# Designing a minibinder against ClpS

A tryptophan on a β-strand offers its broad ring to the binder at this site on the bacterial ATP-dependent Clp protease adapter protein ClpS. Around it lie hydrophobic side chains, acidic groups and accessible backbone. The binder has 73 residues and meets this surface with two helices.

Target sequence: MDRKKTPYMAKPLADDETREKDRLAPLYWVVMHNDPVTTMDFVVNIIMKVFSIDYNDAVDIMYNIHNDGLEYITLMPLERAEMKVEQVHLAARRLNYPLTCTIEPEQA

Starting binder: SEEEYEARLADFERQMAALAEQKQAIQARLDERFEASGGGSPDEQRRYGRRRRRASIYFGDQEDELFLEFQQQ

Folding the sequences together gives this model.
């Protein structure tokens, strides 16, 4: 097969134009909420694993969730936030934890 | 060619400047909201500072991606 005859087949769904558009898209906070069932260790670990946040910051976030009822984790475009929230919910529900994240616009 | 390199460099610099502008606008809105709330206790100021730093993580990741894309060519 001649490579020059399949131009768009060589690019993934997230090509340069899509990445540039997503890079400047409106941003959203992922917000994590307290509950009486989910353990502190699980909260720290899920924050580190899903959001790539280091241990010390994850512990601070967990403590703020416990004391204040919620904490803002980080900003990202909407589709990415939806994916990260789904990851948290799936991992939590496998252990019957009601841990919940919501998504909030950063505001225009 | 030198002209191609200069065009790629200009595009790289344009995208970096756009990210910096978006980051600055978001940080300014966060600062304004925190100051409007009265600035808070020392603990609230530290929490605000950490939240502000976390708000910039996306931009660092995008800047790294741009740099790698520039280097590929």
């Amino acid at each position: 097969m001649d490579r020059k005859k399949t131009p768009y087949m060589a690019k993934p769904l997230a090509d340069d134009e899509t990445r540039e558009k997503d890079r400047l898209a409106p941003l959203y906070w992922v917000v994590m909420h307290n509950d009486p069932v989910t353990t502190m260790d699980f909260v720290v670990n899920i924050i580190m694993k899903v959001f790539s946040i280091d241990y010390n910051d994850a512990v601070d976030i967990m403590y703020n969730i416990h004391n204040d009822g919620l904490e803002y984790i980080t900003l990202m475009p909407l589709e990415r936030a939806e994916m990260k929230v789904e990851q948290v919910h799936l991992a939590a529900r496998r252990l019957n934890y009601p841990l919940t994240c919501t998504i909030e616009p950063e505001q225009a | 060619s030198e002209e191609e390199y200069e065009a790629r460099l200009a595009d790289f610099e344009r995208q970096m400047a756009a990210l910096a502008e978006q980051k600055q606008a978001i940080q300014a809105r966060l600062d304004e909201r925190f100051e409007a709330s009265g600035g808070g206790s020392p603990d609230e100021q530290r929490r605000y500072g950490r939240r502000r730093r976390r708000a910039s993580i996306y931009f660092g990741d995008q800047e790294d991606e741009l740099f790698l894309e520039f280097q590929q060519q």

Every structure and outcome here is a computed estimate, plausible but never measured. Each step makes one or two swaps in the best design so far.

## Helix 2 against the strands, with flanking contacts

Would Q15E+R51H improve on the starting design? No, it is a predicted setback. On binder helix 2, His51 keeps contact with target Tyr72 but loses arginine's packing on Trp29 and salt bridge to Glu71. On helix 1, Glu15 pairs with target Lys21 instead of touching Glu20 and Arg23. Either swap could be responsible.

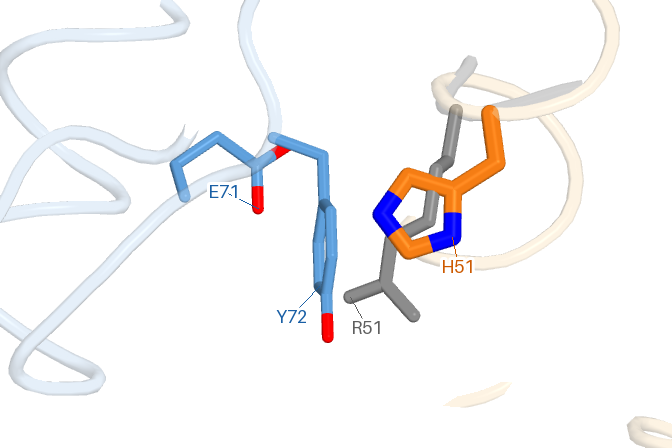
R51H beside target Glu71 and Tyr72, with the old side chain gray, the new one orange and target residues blue. Here and below, any dashes link polar atoms that lie close in one sampled model; only those that persist from model to model count as bonds in the text.

Could R54L+E65R boost binding? Yes, it is predicted to, and both swaps are carried forward. On helix 2, Arg54 has a salt bridge to target Glu71 and hydrogen bonds to the strand backbone; Leu54 instead rests against target Trp29, Tyr72, Ile73 and Thr74. Binder position 65 loses its salt bridge to target Arg23 and puts a positive charge near target Arg80. That looks unhelpful, so hydrophobic packing is the likelier benefit, though the swaps are not separated.

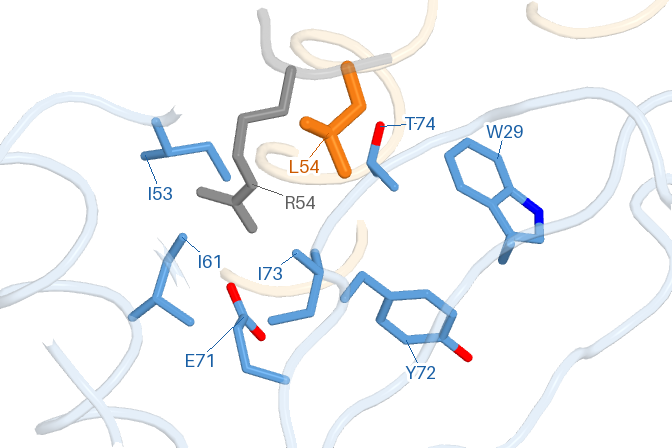
R54L among target Trp29, Glu71, Tyr72, Ile73 and Thr74.

Is L54F an improvement or a regression? Neither; predicted binding is on par, and Leu54 stays. The ring keeps target Thr74 but trades Trp29, Tyr72 and Ile73 for Ile53 and Asp57, perhaps an even exchange.

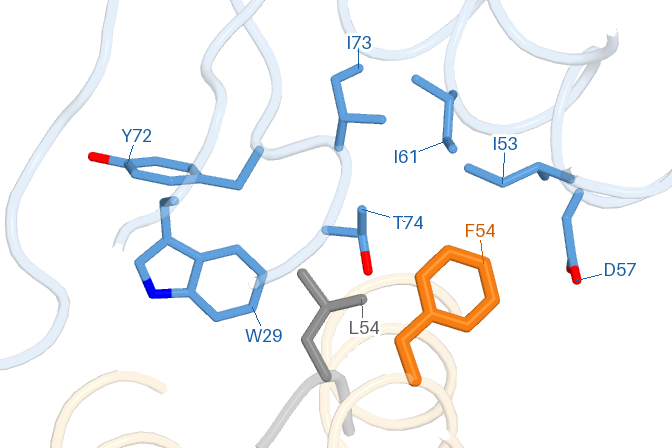
L54F with target Trp29, Ile53, Asp57 and Thr74.

## The target's tail and the region around its Arg23

Does I26K reduce binding? Yes, sharply, according to the prediction. On helix 1, Ile26 lies against Glu106 in the target's tail. Lysine might seem a natural partner for that acid, yet the variant cannot be placed reliably on the target. The position may need a compact hydrophobic side chain.

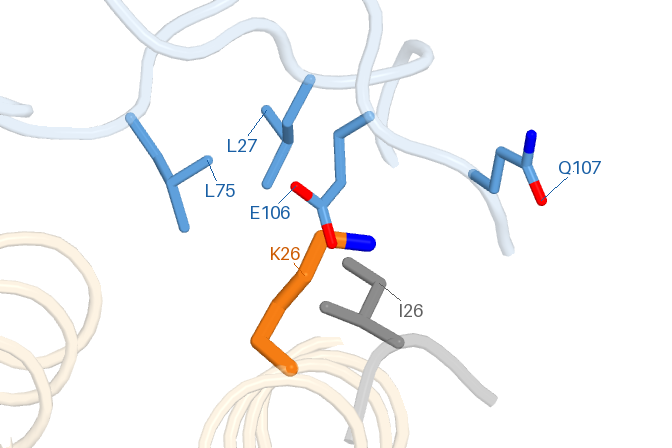
I26K near target Leu27, Leu75 and Glu106.

Does L66M lower affinity? No, predicted affinity is about unchanged, and Leu66 stays. This helix 2 residue only grazes target Arg23, and methionine only grazes Leu24, so little seems to be at stake.

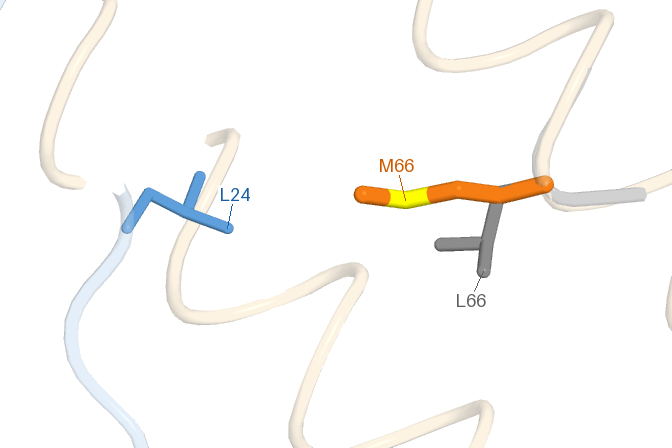
L66M beside target Leu24.

With L19Y+Q22Y, does the binder hold on any differently? Not really; modelled binding is much the same, and neither swap is kept. On helix 1, Tyr19 replaces packing on target Arg23 with a hydrogen bond to its backbone. Binder Tyr22 retains glutamine's bond to the backbone of target Ala25 and adds one to Leu27, and both rings touch target Leu24. Losses elsewhere, including binder Arg33's bond to target Glu106, may offset these gains.

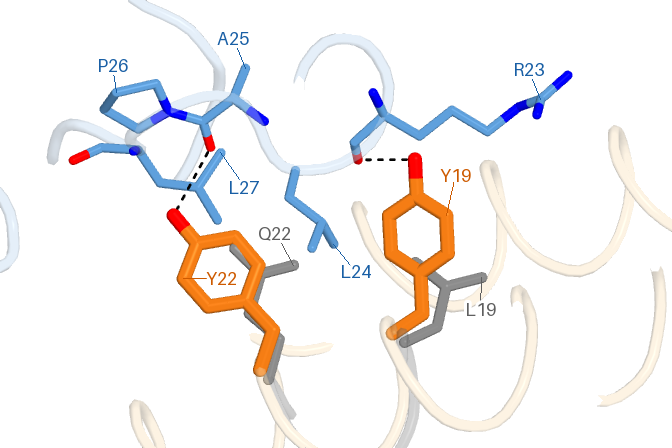
L19Y and Q22Y along target Arg23, Leu24, Ala25 and Leu27.

Would R29K improve on the best design so far? No, the prediction is a setback. On helix 1, Arg29 forms a salt bridge with target Glu106 and leans on Gln107. Lysine keeps the bridge but loses Gln107, and the binder shifts, suggesting that arginine's reach and shape matter alongside its charge.

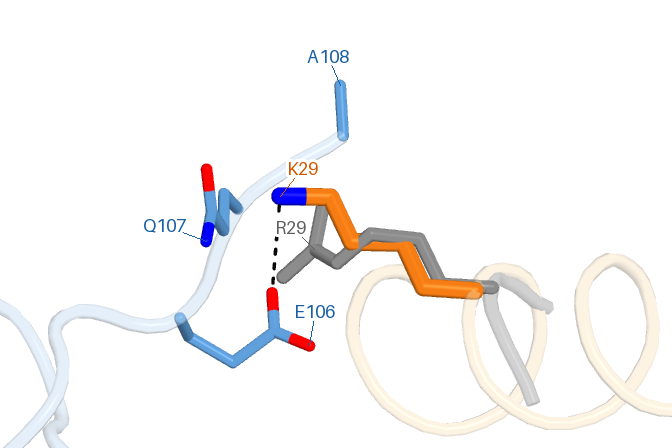
R29K beside target Glu106, Gln107 and Ala108.

## Across the face of both helices

Could A18P+R46M strengthen binding? No, it is expected to weaken it. On helix 2, Met46 gives up arginine's salt bridge to target Asp68. Binder Pro18 brushes target Leu24 just as alanine does, but proline lacks the backbone NH that a helix uses for hydrogen bonding. Either change could hurt.

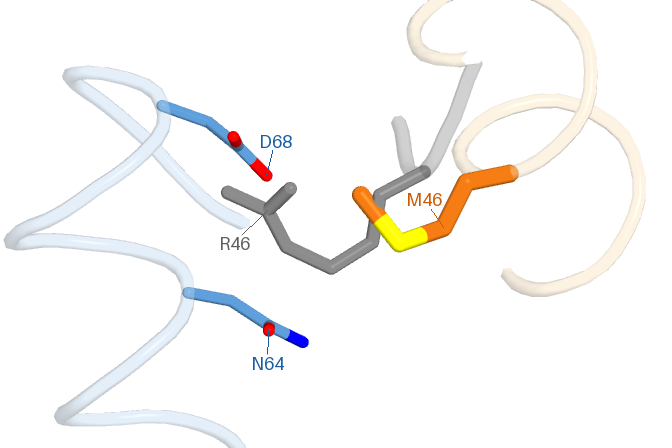
R46M near target Asn64 and Asp68.

Is R51Q+R65P a gain or a regression? A large predicted regression, with a shifted pose. Binder Gln51 still touches target Trp29 but loses Tyr72. Binder Pro65 removes the like charge near target Arg80, but makes no lasting contact and may distort helix 2.

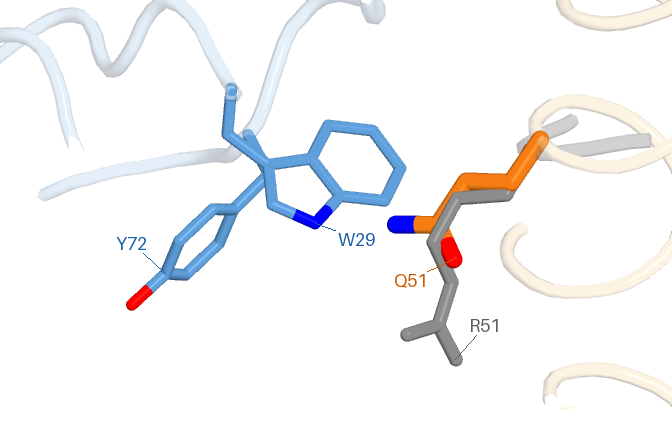
R51Q beside target Trp29 and Tyr72.

Does D43E+Y58Q reduce binding? Yes, predicted binding falls steeply, and no dependable pose emerges. On helix 2, Asp43 sits near target Asp68, and glutamate preserves that like charge. Binder Tyr58 covers target Leu27, so losing its ring is a plausible cause, though this pair cannot establish it.

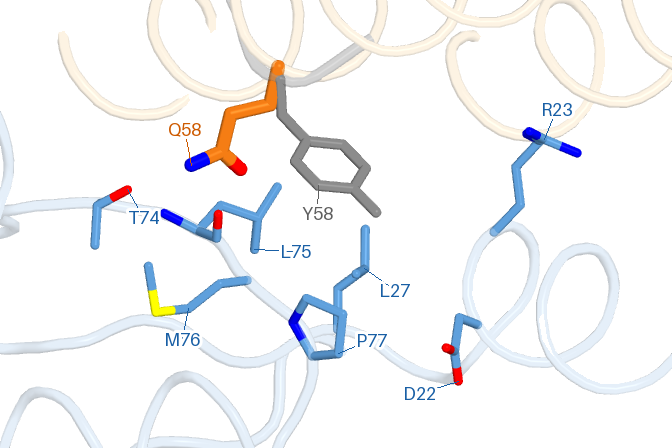
Y58Q with target Arg23, Leu27, Leu75 and Pro77.

Does R29Y lower affinity? Yes, computed affinity drops greatly. Binder Tyr29 keeps the contact with target Gln107 but cannot form a salt bridge with Glu106. Together with lysine's milder setback, this suggests that positive charge matters here.

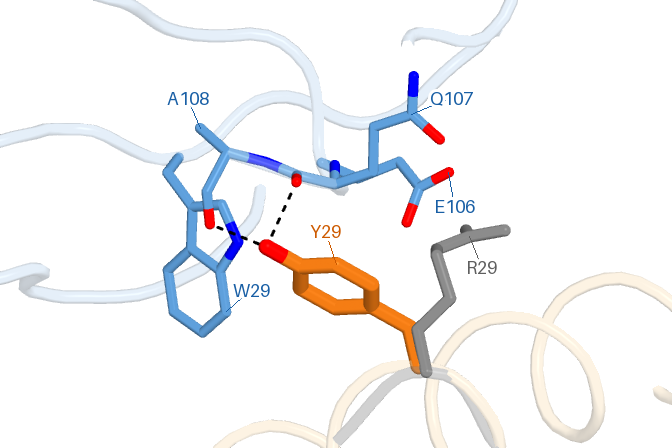
R29Y near target Trp29, Glu106 and Gln107.

Does I26R+Y58L change the binder's hold? Yes, its predicted hold is far weaker, with no trustworthy placement. The swaps replace the binder's isoleucine against target Glu106 and its aromatic ring against Leu27. Both positions feature in earlier large setbacks, but their shares here are unknown.

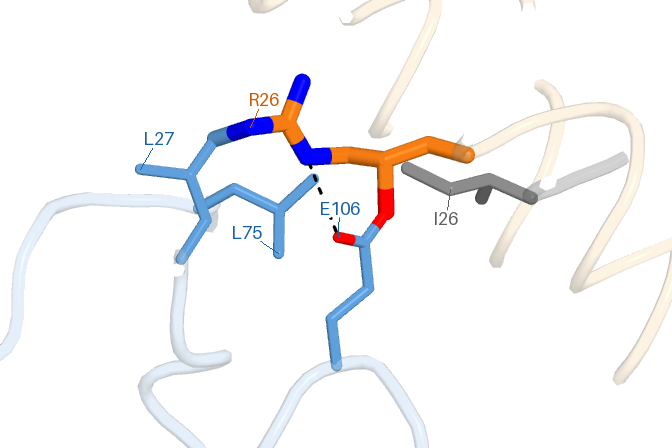
I26R near target Leu27, Leu75 and Glu106.

## The strand around target Glu71

Would L54R+L66P improve on the best design so far? No, it is a large predicted setback. Binder Arg54 regains bonds to the backbone of target Tyr72 and Ile73, but the pose shifts and binder Arg50 loses its salt bridge to target Glu71. The arginines may compete for one spot, or binder Pro66, which makes no stable contact, may disrupt helix 2.

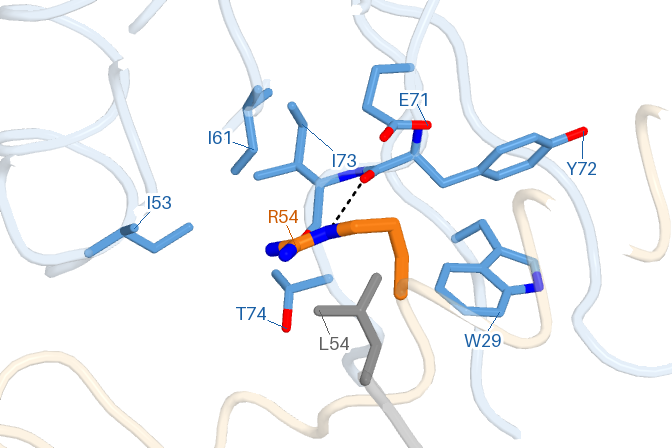
L54R among target Trp29, Ile61, Glu71, Tyr72 and Ile73.

Could R50A boost binding? No, it is predicted to reduce it greatly. From helix 2, Arg50 lies against target Ile61, pairs with Glu71 and hydrogen-bonds to the backbone of Tyr72. Alanine scarcely reaches Glu71. As a lone swap, this is good evidence that the arginine anchors the modelled interface.

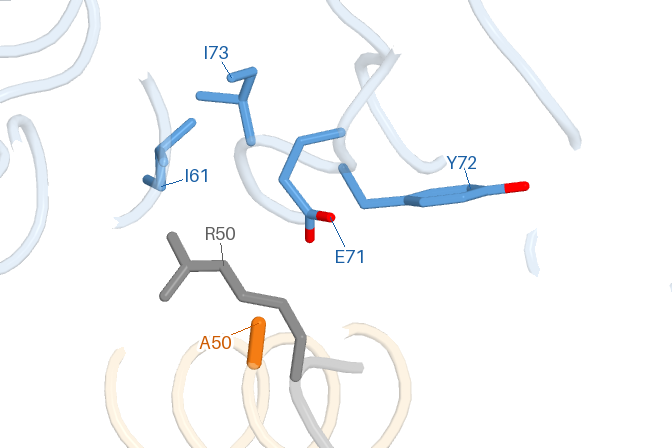
R50A with target Ile61, Glu71 and Tyr72.

Is R47L+R50M an improvement or a regression? A large regression in predicted binding. Binder Leu47 loses arginine's bond to the backbone of target Asp68 and touches Ile61 instead of Leu70. Binder Met50 meets target Ile53, Asp57 and Ile61 but loses Glu71, and the pose moves. Hydrophobic packing apparently cannot replace these polar contacts.

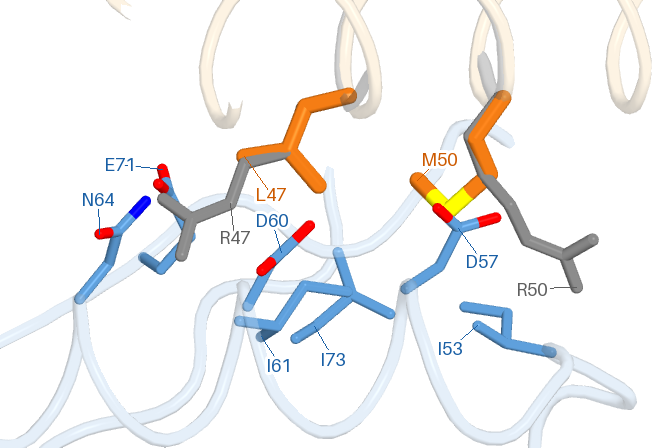
R47L and R50M near target Ile53, Asp57, Ile61 and Glu71.

## The target's loops and the surface between them

Does R29W reduce binding? Yes, by a wide margin in the prediction. The binder's new ring touches target Trp29, Tyr72, Glu106 and Gln107 and bonds to the backbone of Glu106, but the salt bridge disappears and the binder shifts. Broader contact does not seem to make up for the missing charge.

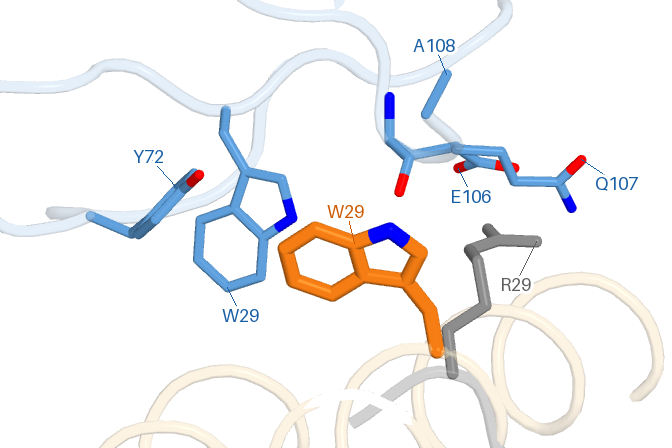
R29W among target Trp29, Tyr72, Glu106 and Gln107.

Does Q22R lower affinity? No, it raises predicted affinity, and the swap is carried forward. On helix 1, Arg22 keeps glutamine's hydrogen bond to the backbone of target Ala25, adds one to the backbone of Arg23 and rests on Leu24. A long, flexible hydrogen-bond donor probably suits the carbonyls exposed where this target helix ends.

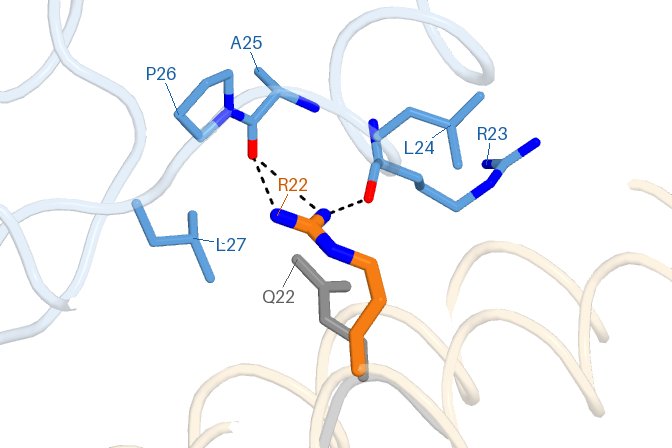
Q22R beside target Arg23, Leu24 and Ala25.

With L54I+F59Y, does the binder hold on any differently? Yes, it is predicted to lose much of its hold. Binder Ile54 keeps target Trp29 and Thr74 but loses Tyr72 and Ile73. Also on helix 2, Tyr59 stays on target Leu27 and adds a hydrogen bond to Glu106, while the pose shifts and binder Arg29 loses its bridge to that acid. Isoleucine's different branching, competition for Glu106, or both may be responsible.

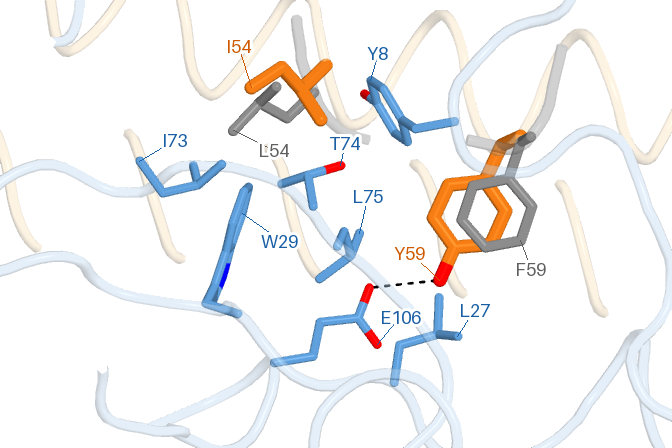
L54I and F59Y with target Leu27, Trp29, Thr74 and Glu106.

## The whole interface

The best design overall carries Q22R+R54L+E65R. It is predicted to bind far better than the start, with a confidently modelled interface.

Final binder: SEEEYEARLADFERQMAALAERKQAIQARLDERFEASGGGSPDEQRRYGRRRRLASIYFGDQEDRLFLEFQQQ

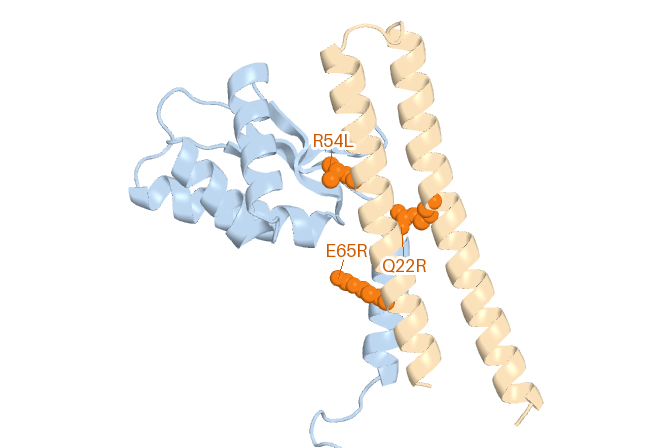
The final complex, with the target pale blue, the binder pale orange and the side chains changed by Q22R+R54L+E65R as orange spheres.

The predictions favor a hydrophobic center bordered by arginines. Binder Arg50 pairs with target Glu71 and bonds to the neighboring strand backbone, binder Arg29 pairs with target Glu106, and binder Arg22 reaches the backbone of target Arg23 and Ala25. In the center, leucine at binder position 54 fits against target Trp29 and the adjacent strand, with phenylalanine doing about as well. The predictions also favor keeping binder Ile26 and, on the weaker evidence of paired swaps, binder Arg51 against target Trp29 and Tyr72, and binder Tyr58 and Phe59 over target Leu27.

They disfavor positive charge at binder position 26, lysine or aromatic rings at 29, and loss of arginine at 50. Every variant with a new helical proline also fares worse, though each carries a second swap. Extra contacts alone promise little: the favored designs add them while keeping the salt bridges to target Glu71 and Glu106.